A binder for the DUF6664 domain-containing protein from Eubacteriales faces a problem of mixed chemistry. The site is largely helical, with aliphatic and aromatic side chains lying among acidic and basic ones. Covering nonpolar surface is generally favorable, but burying a charge without a partner is costly, so the binder must put each kind of group in a suitable place.

The target sequence: MKEPFKFQTLPERIAALFTEIHSDTAIDLLHNNDEYGQLHQRKGELTERHPFISAVLEGEGPVALSREEHKILTDYLDTATRMEDMERMQLYFRGHTGSFSYLKKIGAL

The starting design, an 81-residue minibinder: NDEFKKIIVEIFILAIDIAESSFFFSDDEFEKKLETVSSKVDLVVELNEDDDDDDDDDLDELYYMIAYFFLFFFFKRRRRR

Here is the predicted structure of the unmutated complex.
């Protein structure tokens, strides 16, 4: 009997959904939240204007930064962190509202 | 069916509790709590495997909703900058 493909563990199921849920959340925020849209644009402008950011974050190093380059990198990281915080808050809220709707749908509430 | 619904409510209560506390979990603690949720999900799957399963899409929706609560824990642990 061959059964290794019948079941996924919960962590495996969640991992498979990870990218989809994150992408859907980011797209929703882009369309419905002005601050997130501005942060997204700011992040793109920083990477376009300052190619060193990609070299630092994705490269193998070492990379030396001037004081000005350090400030720019910090601005980029702050922008990205703010976006991630908004994404996490959105996921949390959607999890609660969606769970409530699901529980009502199946008659558990 | 009351047992089925009760277990699903317990799964979401646990998932919400884990999500709200996840900032303080080590990877080992998180894995153990996820295993507890996984065991309850397995029970729901077993209860739903009979001839009278309502809808496989409902189980997929259960996984999807659970994932919301665990995603921000995984997201934080991926070392985003």
């Amino acid at each position: 009997m061959k059964e290794p493909f019948k079941f996924q563990t919960l962590p495996e199921r969640i991992a498979a959904l990870f990218t989809e849920i994150h992408s859907d959340t980011a797209i929703d925020l882009l369309h419905n939240n002005d601050e997130y849209g501005q942060l997204h644009q700011r992040k793109g402008e920083l990477t376009e204007r300052h190619p060193f950011i990609s070299a630092v974050l994705e490269g193998e190093g070492p990379v030396a930064l001037s004081r000005e380059e350090h400030k720019i990198l910090t601005d980029y990281l702050d922008t990205a962190t703010r976006m991630e915080d908004m994404e996490r808050m959105q996921l949390y809220f959607r999890g609660h509202t969606g769970s409530f709707s699901y529980l009502k749908k199946i008659g558990a509430l | 069916n009351d047992e089925f619904k009760k277990i699903i409510v317990e799964i979401f209560i646990l998932a919400i509790d884990i999500a709200e506390s996840s900032f303080f979990f080590s990877d080992d603690e998180f894995e153990k709590k996820l295993e507890t949720v996984s065991s309850k999900v397995d029970l729901v799957v077993e209860l739903n495997e009979d001839d009278d399963d309502d809808d496989d899409d409902d189980l997929d929706e259960l996984y999807y909703m659970i994932a919301y609560f665990f995603l921000f824990f995984f997201f934080k642990r991926r070392r985003r900058r």

All structures and binding effects here are computational estimates that experiments would have to confirm. Each mutant is made from, and compared with, the incumbent, the best design so far. The first incumbent is the starting design, which has no reliably modelled position on the target.

## Mutant 1

F69L and F70L, in the binder's third helix, are together predicted to be harmless, with no gain. The model does place this mutant, with Leu69 against target Gly95 and His96 and Leu70 grazing target Ile14, but there are no earlier contacts to compare. Neither replacement is kept.

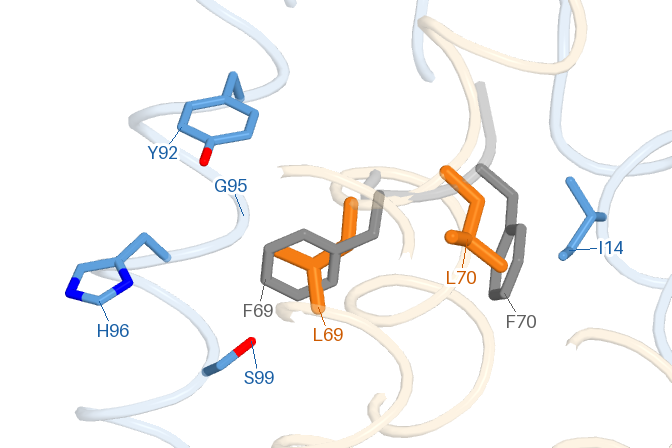
F69L and F70L near target Ile14, Gly95 and His96, with old side chains gray, new ones orange and target residues blue. Only one of the repeated predictions is pictured each time, with dashes for its possible hydrogen bonds; the text goes by what most predictions agree on, which may be fewer bonds.

## Mutant 2

With D60S, the mutant ranks level with the incumbent. Removing this negative charge from helix 3 leaves the binding arrangement unresolved, and Asp60 stays.

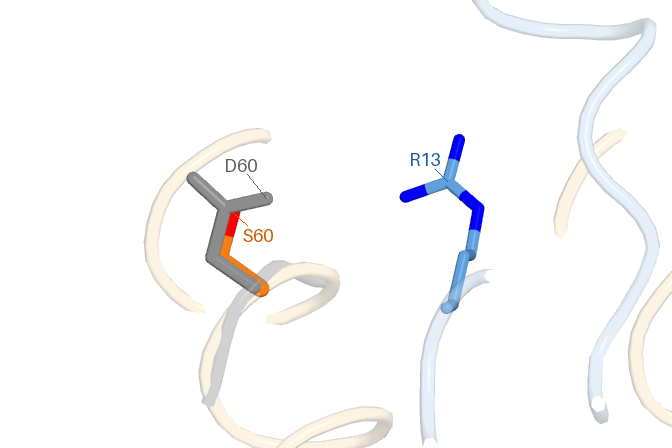
D60S beside target Arg13.

## Mutant 3

A67L is predicted to be harmful. It enlarges a small nonpolar side chain on helix 3, but neither version docks convincingly, so contacts cannot explain the drop. Ala67 stays.

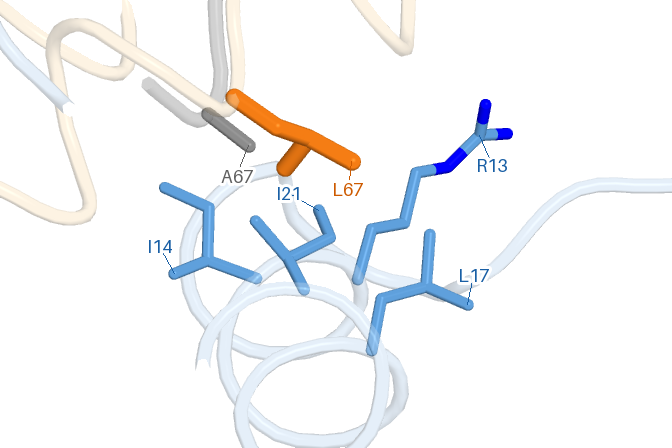
A67L with target Arg13, Ile14, Leu17 and Ile21.

## Mutant 4

R78Q leaves predicted affinity about the same. A neutral amide replaces a positive charge near the end of helix 3, the binder's placement remains uncertain, and the replacement is dropped.

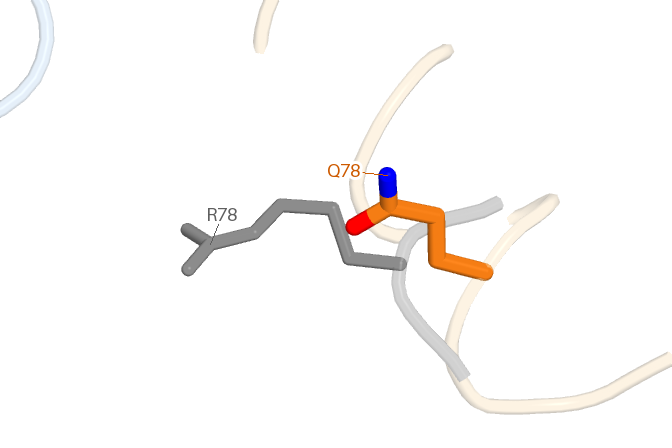
R78Q, with the old binder laid onto the new pose and no target residue close enough to draw.

## Mutant 5

M65S is predicted to be helpful. The binder now adopts a defined position, with Ser65 of helix 3 resting on target Gly98 and hydrogen bonding to its backbone. Glycine leaves the main chain exposed, and a short serine plausibly allows a closer approach than methionine does. This mutant becomes the incumbent.

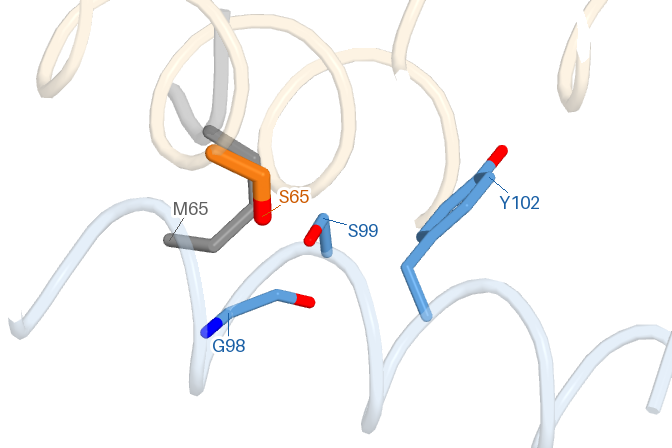
M65S with target Gly98, Ser99 and Tyr102.

## Mutant 6

L62H with Y63F scores far below the incumbent. Beforehand, binder Leu62 lies against target Tyr102, and binder Tyr63 against target Leu10 and Arg13. Afterwards the model cannot place the binder reliably. A polar imidazole may suit Tyr102 poorly, but the loss of the hydroxyl at 63 could also matter. Both replacements are discarded.

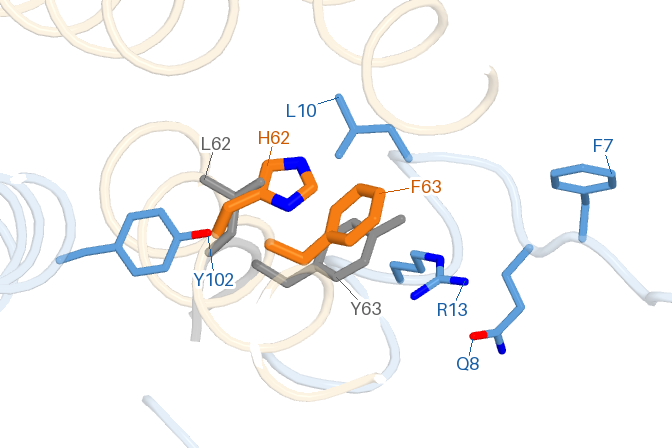
L62H and Y63F with target Leu10, Arg13 and Tyr102.

## Mutant 7

Predicted affinity increases with Y64R and K76S, both in helix 3. Binder Tyr64 touches target Leu17 and Ile21 and hydrogen bonds to target Glu20. Arg64 keeps the Leu17 contact and forms salt bridges with target Glu20 and Asp24. Arginine suits such a boundary, offering a hydrocarbon stem to the leucine and a positive tip to the acids.

Binder Lys76 has no persistent contact, and Ser76 only brushes target Arg88. Elsewhere, binder Tyr68 gains a hydrogen bond to target Arg94 and binder Leu71 reaches target His22, while some packing on target Leu10 and Tyr92 is lost. The salt bridges are an attractive explanation, but Arg64 is not tested alone. Both replacements enter the incumbent.

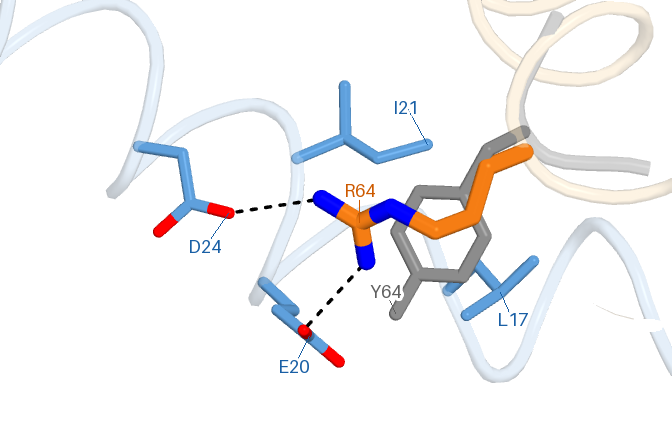
Y64R with target Leu17, Glu20, Ile21 and Asp24.

## Mutant 8

F69Y and F74M together are expected to hurt. Tyr69 retains the phenylalanine's packing on target Gly95 and His96, reaches target Tyr92, and adds hydrogen bonds to target Gly95, His96 and Ser99. Met74, however, loses the contact that binder Phe74 makes with target Phe18, and the recently gained contacts of binder Tyr68 and Leu71 disappear.

New hydrogen bonds replace bonds to water, so they need not compensate for lost packing. Either replacement could be responsible, and the incumbent stands.

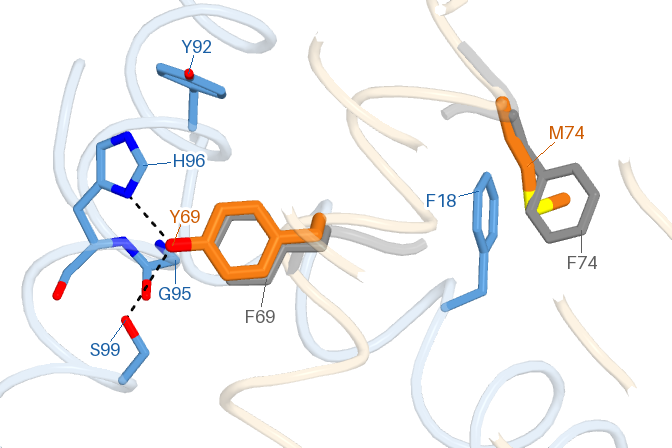
F69Y and F74M with target Phe18, Tyr92, Gly95, His96 and Ser99.

## Mutant 9

The pair K5T and E61W is predicted to be harmless but no improvement. In helix 1, Lys5 spans target Ile106, Gly107 and Ala108, whereas the shorter Thr5 reaches only Ala108. In helix 3, Glu61 touches target Tyr102 and pairs with target Lys105. Trp61 trades that salt bridge for packing across Ser101, Tyr102 and Lys105, and bonds to the backbone of target Gly98, which binder Ser65 stops doing. Gains and losses may cancel, and neither replacement is kept.

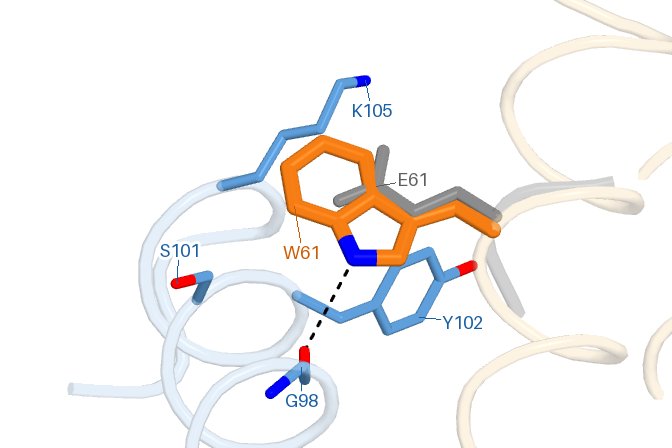
E61W with target Gly98, Ser101, Tyr102 and Lys105.

## Mutant 10

Predicted affinity decreases sharply with L62F and F69S. The incumbent sets Leu62 on target Tyr102 and Phe69 on target Gly95 and His96, while the mutant has no dependable docking position. Serine cannot cover the surface that a ring does, and phenylalanine may fit poorly at 62. The two effects cannot be separated, and both replacements are rejected.

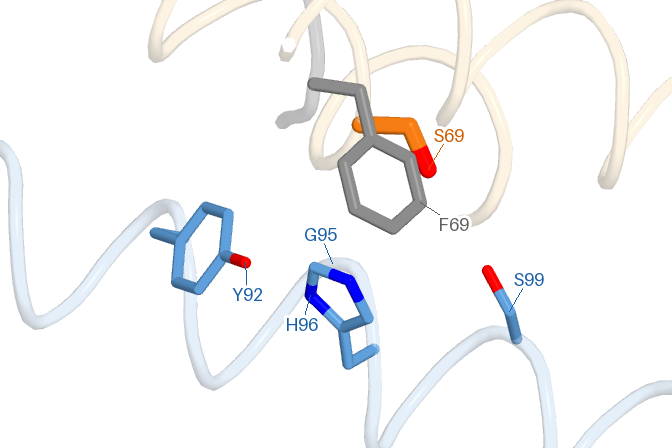
F69S with target Tyr92, Gly95, His96 and Ser99.

## Mutant 11

F75L is expected to help. Late in helix 3, Phe75 contacts target His22, Arg88 and Leu91, whereas Leu75 touches only Arg88. Further away, the backbone of binder Asp58 gains a hydrogen bond to target Tyr102. Since local contact shrinks, one inference is that the smaller side chain lets the whole helix settle better. Leu75 is carried forward.

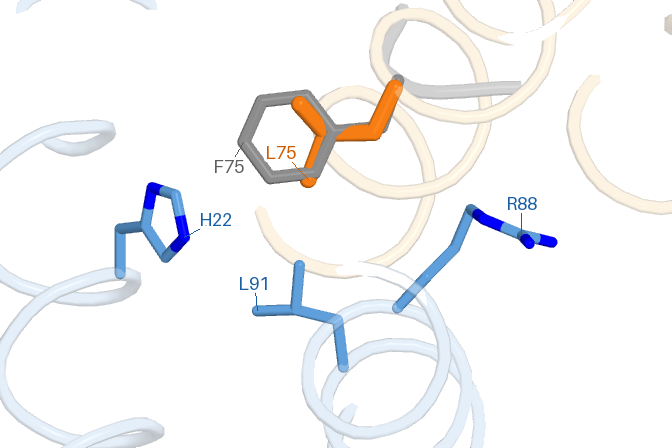
F75L with target His22, Arg88 and Leu91.

## Mutant 12

L75Y ranks lower than the incumbent. The ring restores contact with target His22 and Leu91 alongside Arg88, but binder Ala67 leaves target Leu17 and binder Phe70 leaves target Phe18. Both aromatic residues tried at 75 thus score below leucine, suggesting that bulk here disturbs packing further along the helix. Leu75 stays.

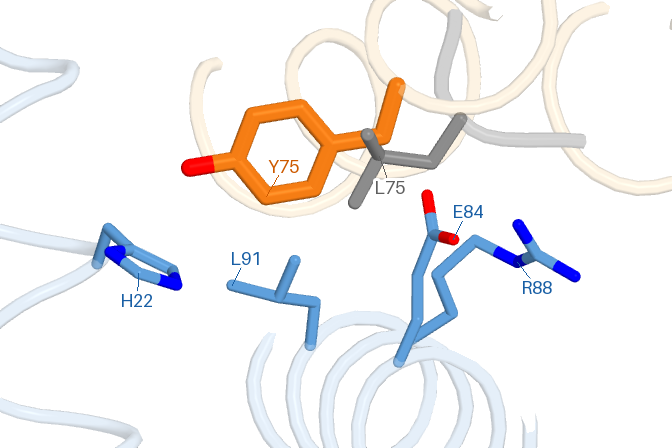
L75Y with target His22, Glu84, Arg88 and Leu91.

## Mutant 13

Combining V41I and F69H is predicted to be harmful. In helix 2, Ile41 touches target Leu10 just as valine does. His69 stays on target Gly95 and His96 and adds hydrogen bonds to the Gly95 backbone and target Ser99, while packing shifts around target Leu10, Ile14 and Phe18.

Tyrosine, serine and histidine at 69 all appear in lower-ranking mutants, which hints at a preference for a nonpolar side chain, although each comes with a second replacement. The incumbent is unchanged.

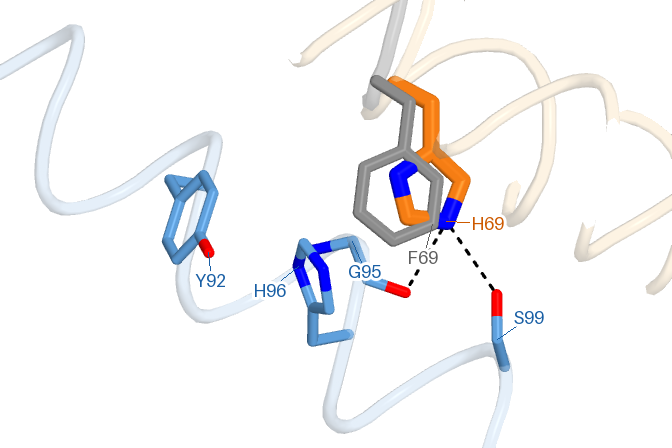
F69H with target Tyr92, Gly95, His96 and Ser99.

## Mutant 14

F12H with F70E is expected to hurt badly. His12, in helix 1, touches the same target residues as the phenylalanine it replaces: Ser99, Tyr102 and Leu103. Likewise, Glu70 remains against target Ile14 and Phe18. Binder contacts with target Leu10, Pro11 and Ile106 are lost, though others form with Ile14 and Tyr102.

Proximity is not compatibility. A carboxylate against hydrocarbon gives up water without gaining a partner, and histidine is also more polar than phenylalanine. Either or both may explain the decline, and neither is kept.

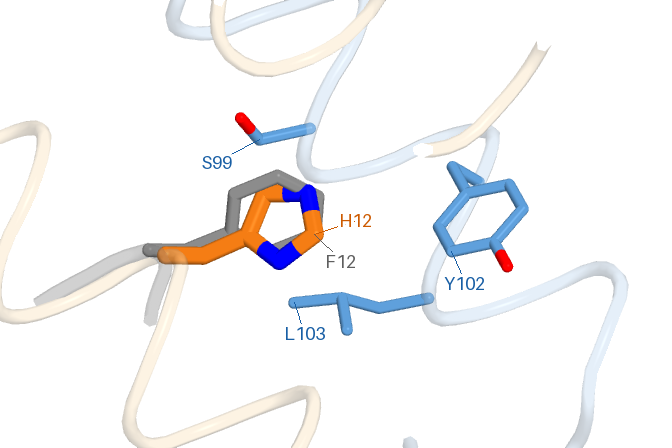
F12H with target Ser99, Tyr102 and Leu103.

## Mutant 15

N48E is predicted to be harmless. Neither asparagine nor glutamate at this helix 2 position makes lasting contact with the target, so the added charge probably faces solvent. With nothing gained, Asn48 stays.

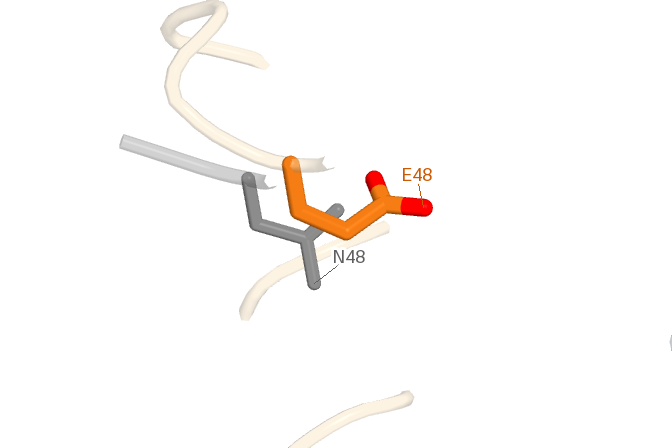
N48E, with no target residue close enough to draw.

## Mutant 16

The mutant carrying E20D and Y63I scores above the incumbent. In helix 1, binder Asp20 touches and hydrogen bonds to target Tyr92, as the longer glutamate does. In helix 3, Ile63 takes over the tyrosine's contacts with target Leu10 and Arg13. Binder Ala19 now meets target Tyr92 and binder Ile66 meets target Ile14, while binder Val37 and Ala67 lose contact with Leu10 and Ile14, respectively.

Smaller side chains may permit a snugger fit, but the unchanged partners do not reveal which replacement matters. Both are kept.

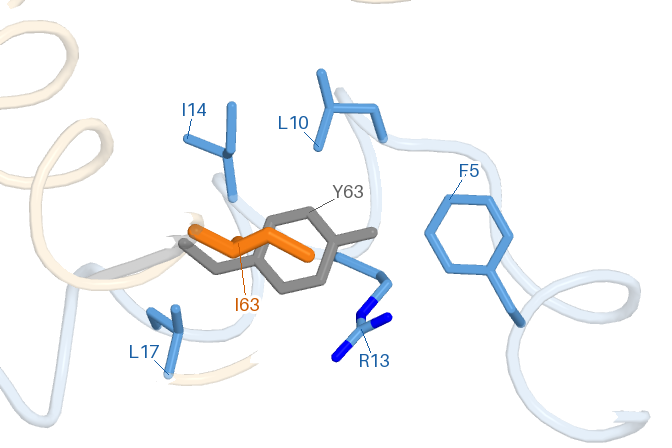
Y63I with target Phe5, Leu10, Arg13, Ile14 and Leu17.

## What the target wants

Mutant 16 is the best design overall. It carries E20D, Y63I, Y64R, M65S, F75L and K76S, ranks far higher than the starting design, and has a confidently modelled interface.

Its sequence: NDEFKKIIVEIFILAIDIADSSFFFSDDEFEKKLETVSSKVDLVVELNEDDDDDDDDDLDELIRSIAYFFLFFFLSRRRRR

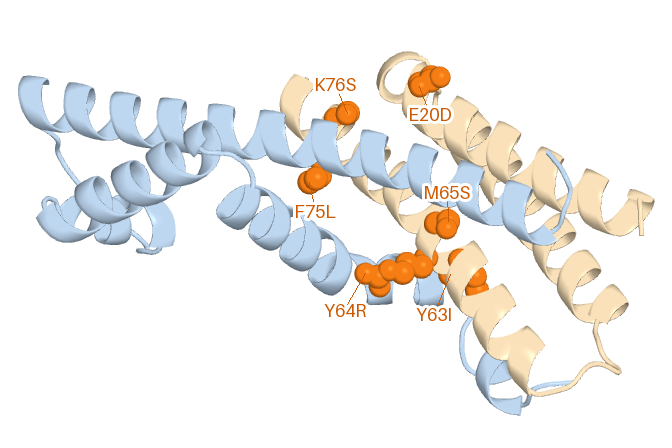
The final complex, with the target pale blue, the binder pale orange and side chains that differ from the start as orange spheres.

The predictions favor a largely nonpolar face on binder helix 3. Leu62 meets target Tyr102, Ile63 meets Leu10, and Phe69 covers Tyr92, Gly95 and His96. Binder Phe70, Leu71 and Phe74 gather around target Phe18, while binder Tyr68 packs against Ile21 and Leu91 and bonds to Arg94. Helix 1 adds Phe12 against target Tyr102 and Leu103 and an acid at 20 for Tyr92, and helix 2 contacts target Leu10 and Pro11.

Charges in the favored design have complementary partners: binder Arg64 with target Glu20 and Asp24, binder Asp58 and Glu61 with Lys105, binder Asp60 with Arg13, and binder Arg79 with Glu84 and Asp85.

The clearest predicted preferences, from single replacements, are for serine over methionine at 65 and leucine over an aromatic ring at 75. Evidence from paired replacements is less certain, but it argues against disturbing Leu62 or Phe74 and against polar side chains at 12, 69 and 70, even when they offer extra hydrogen bonds.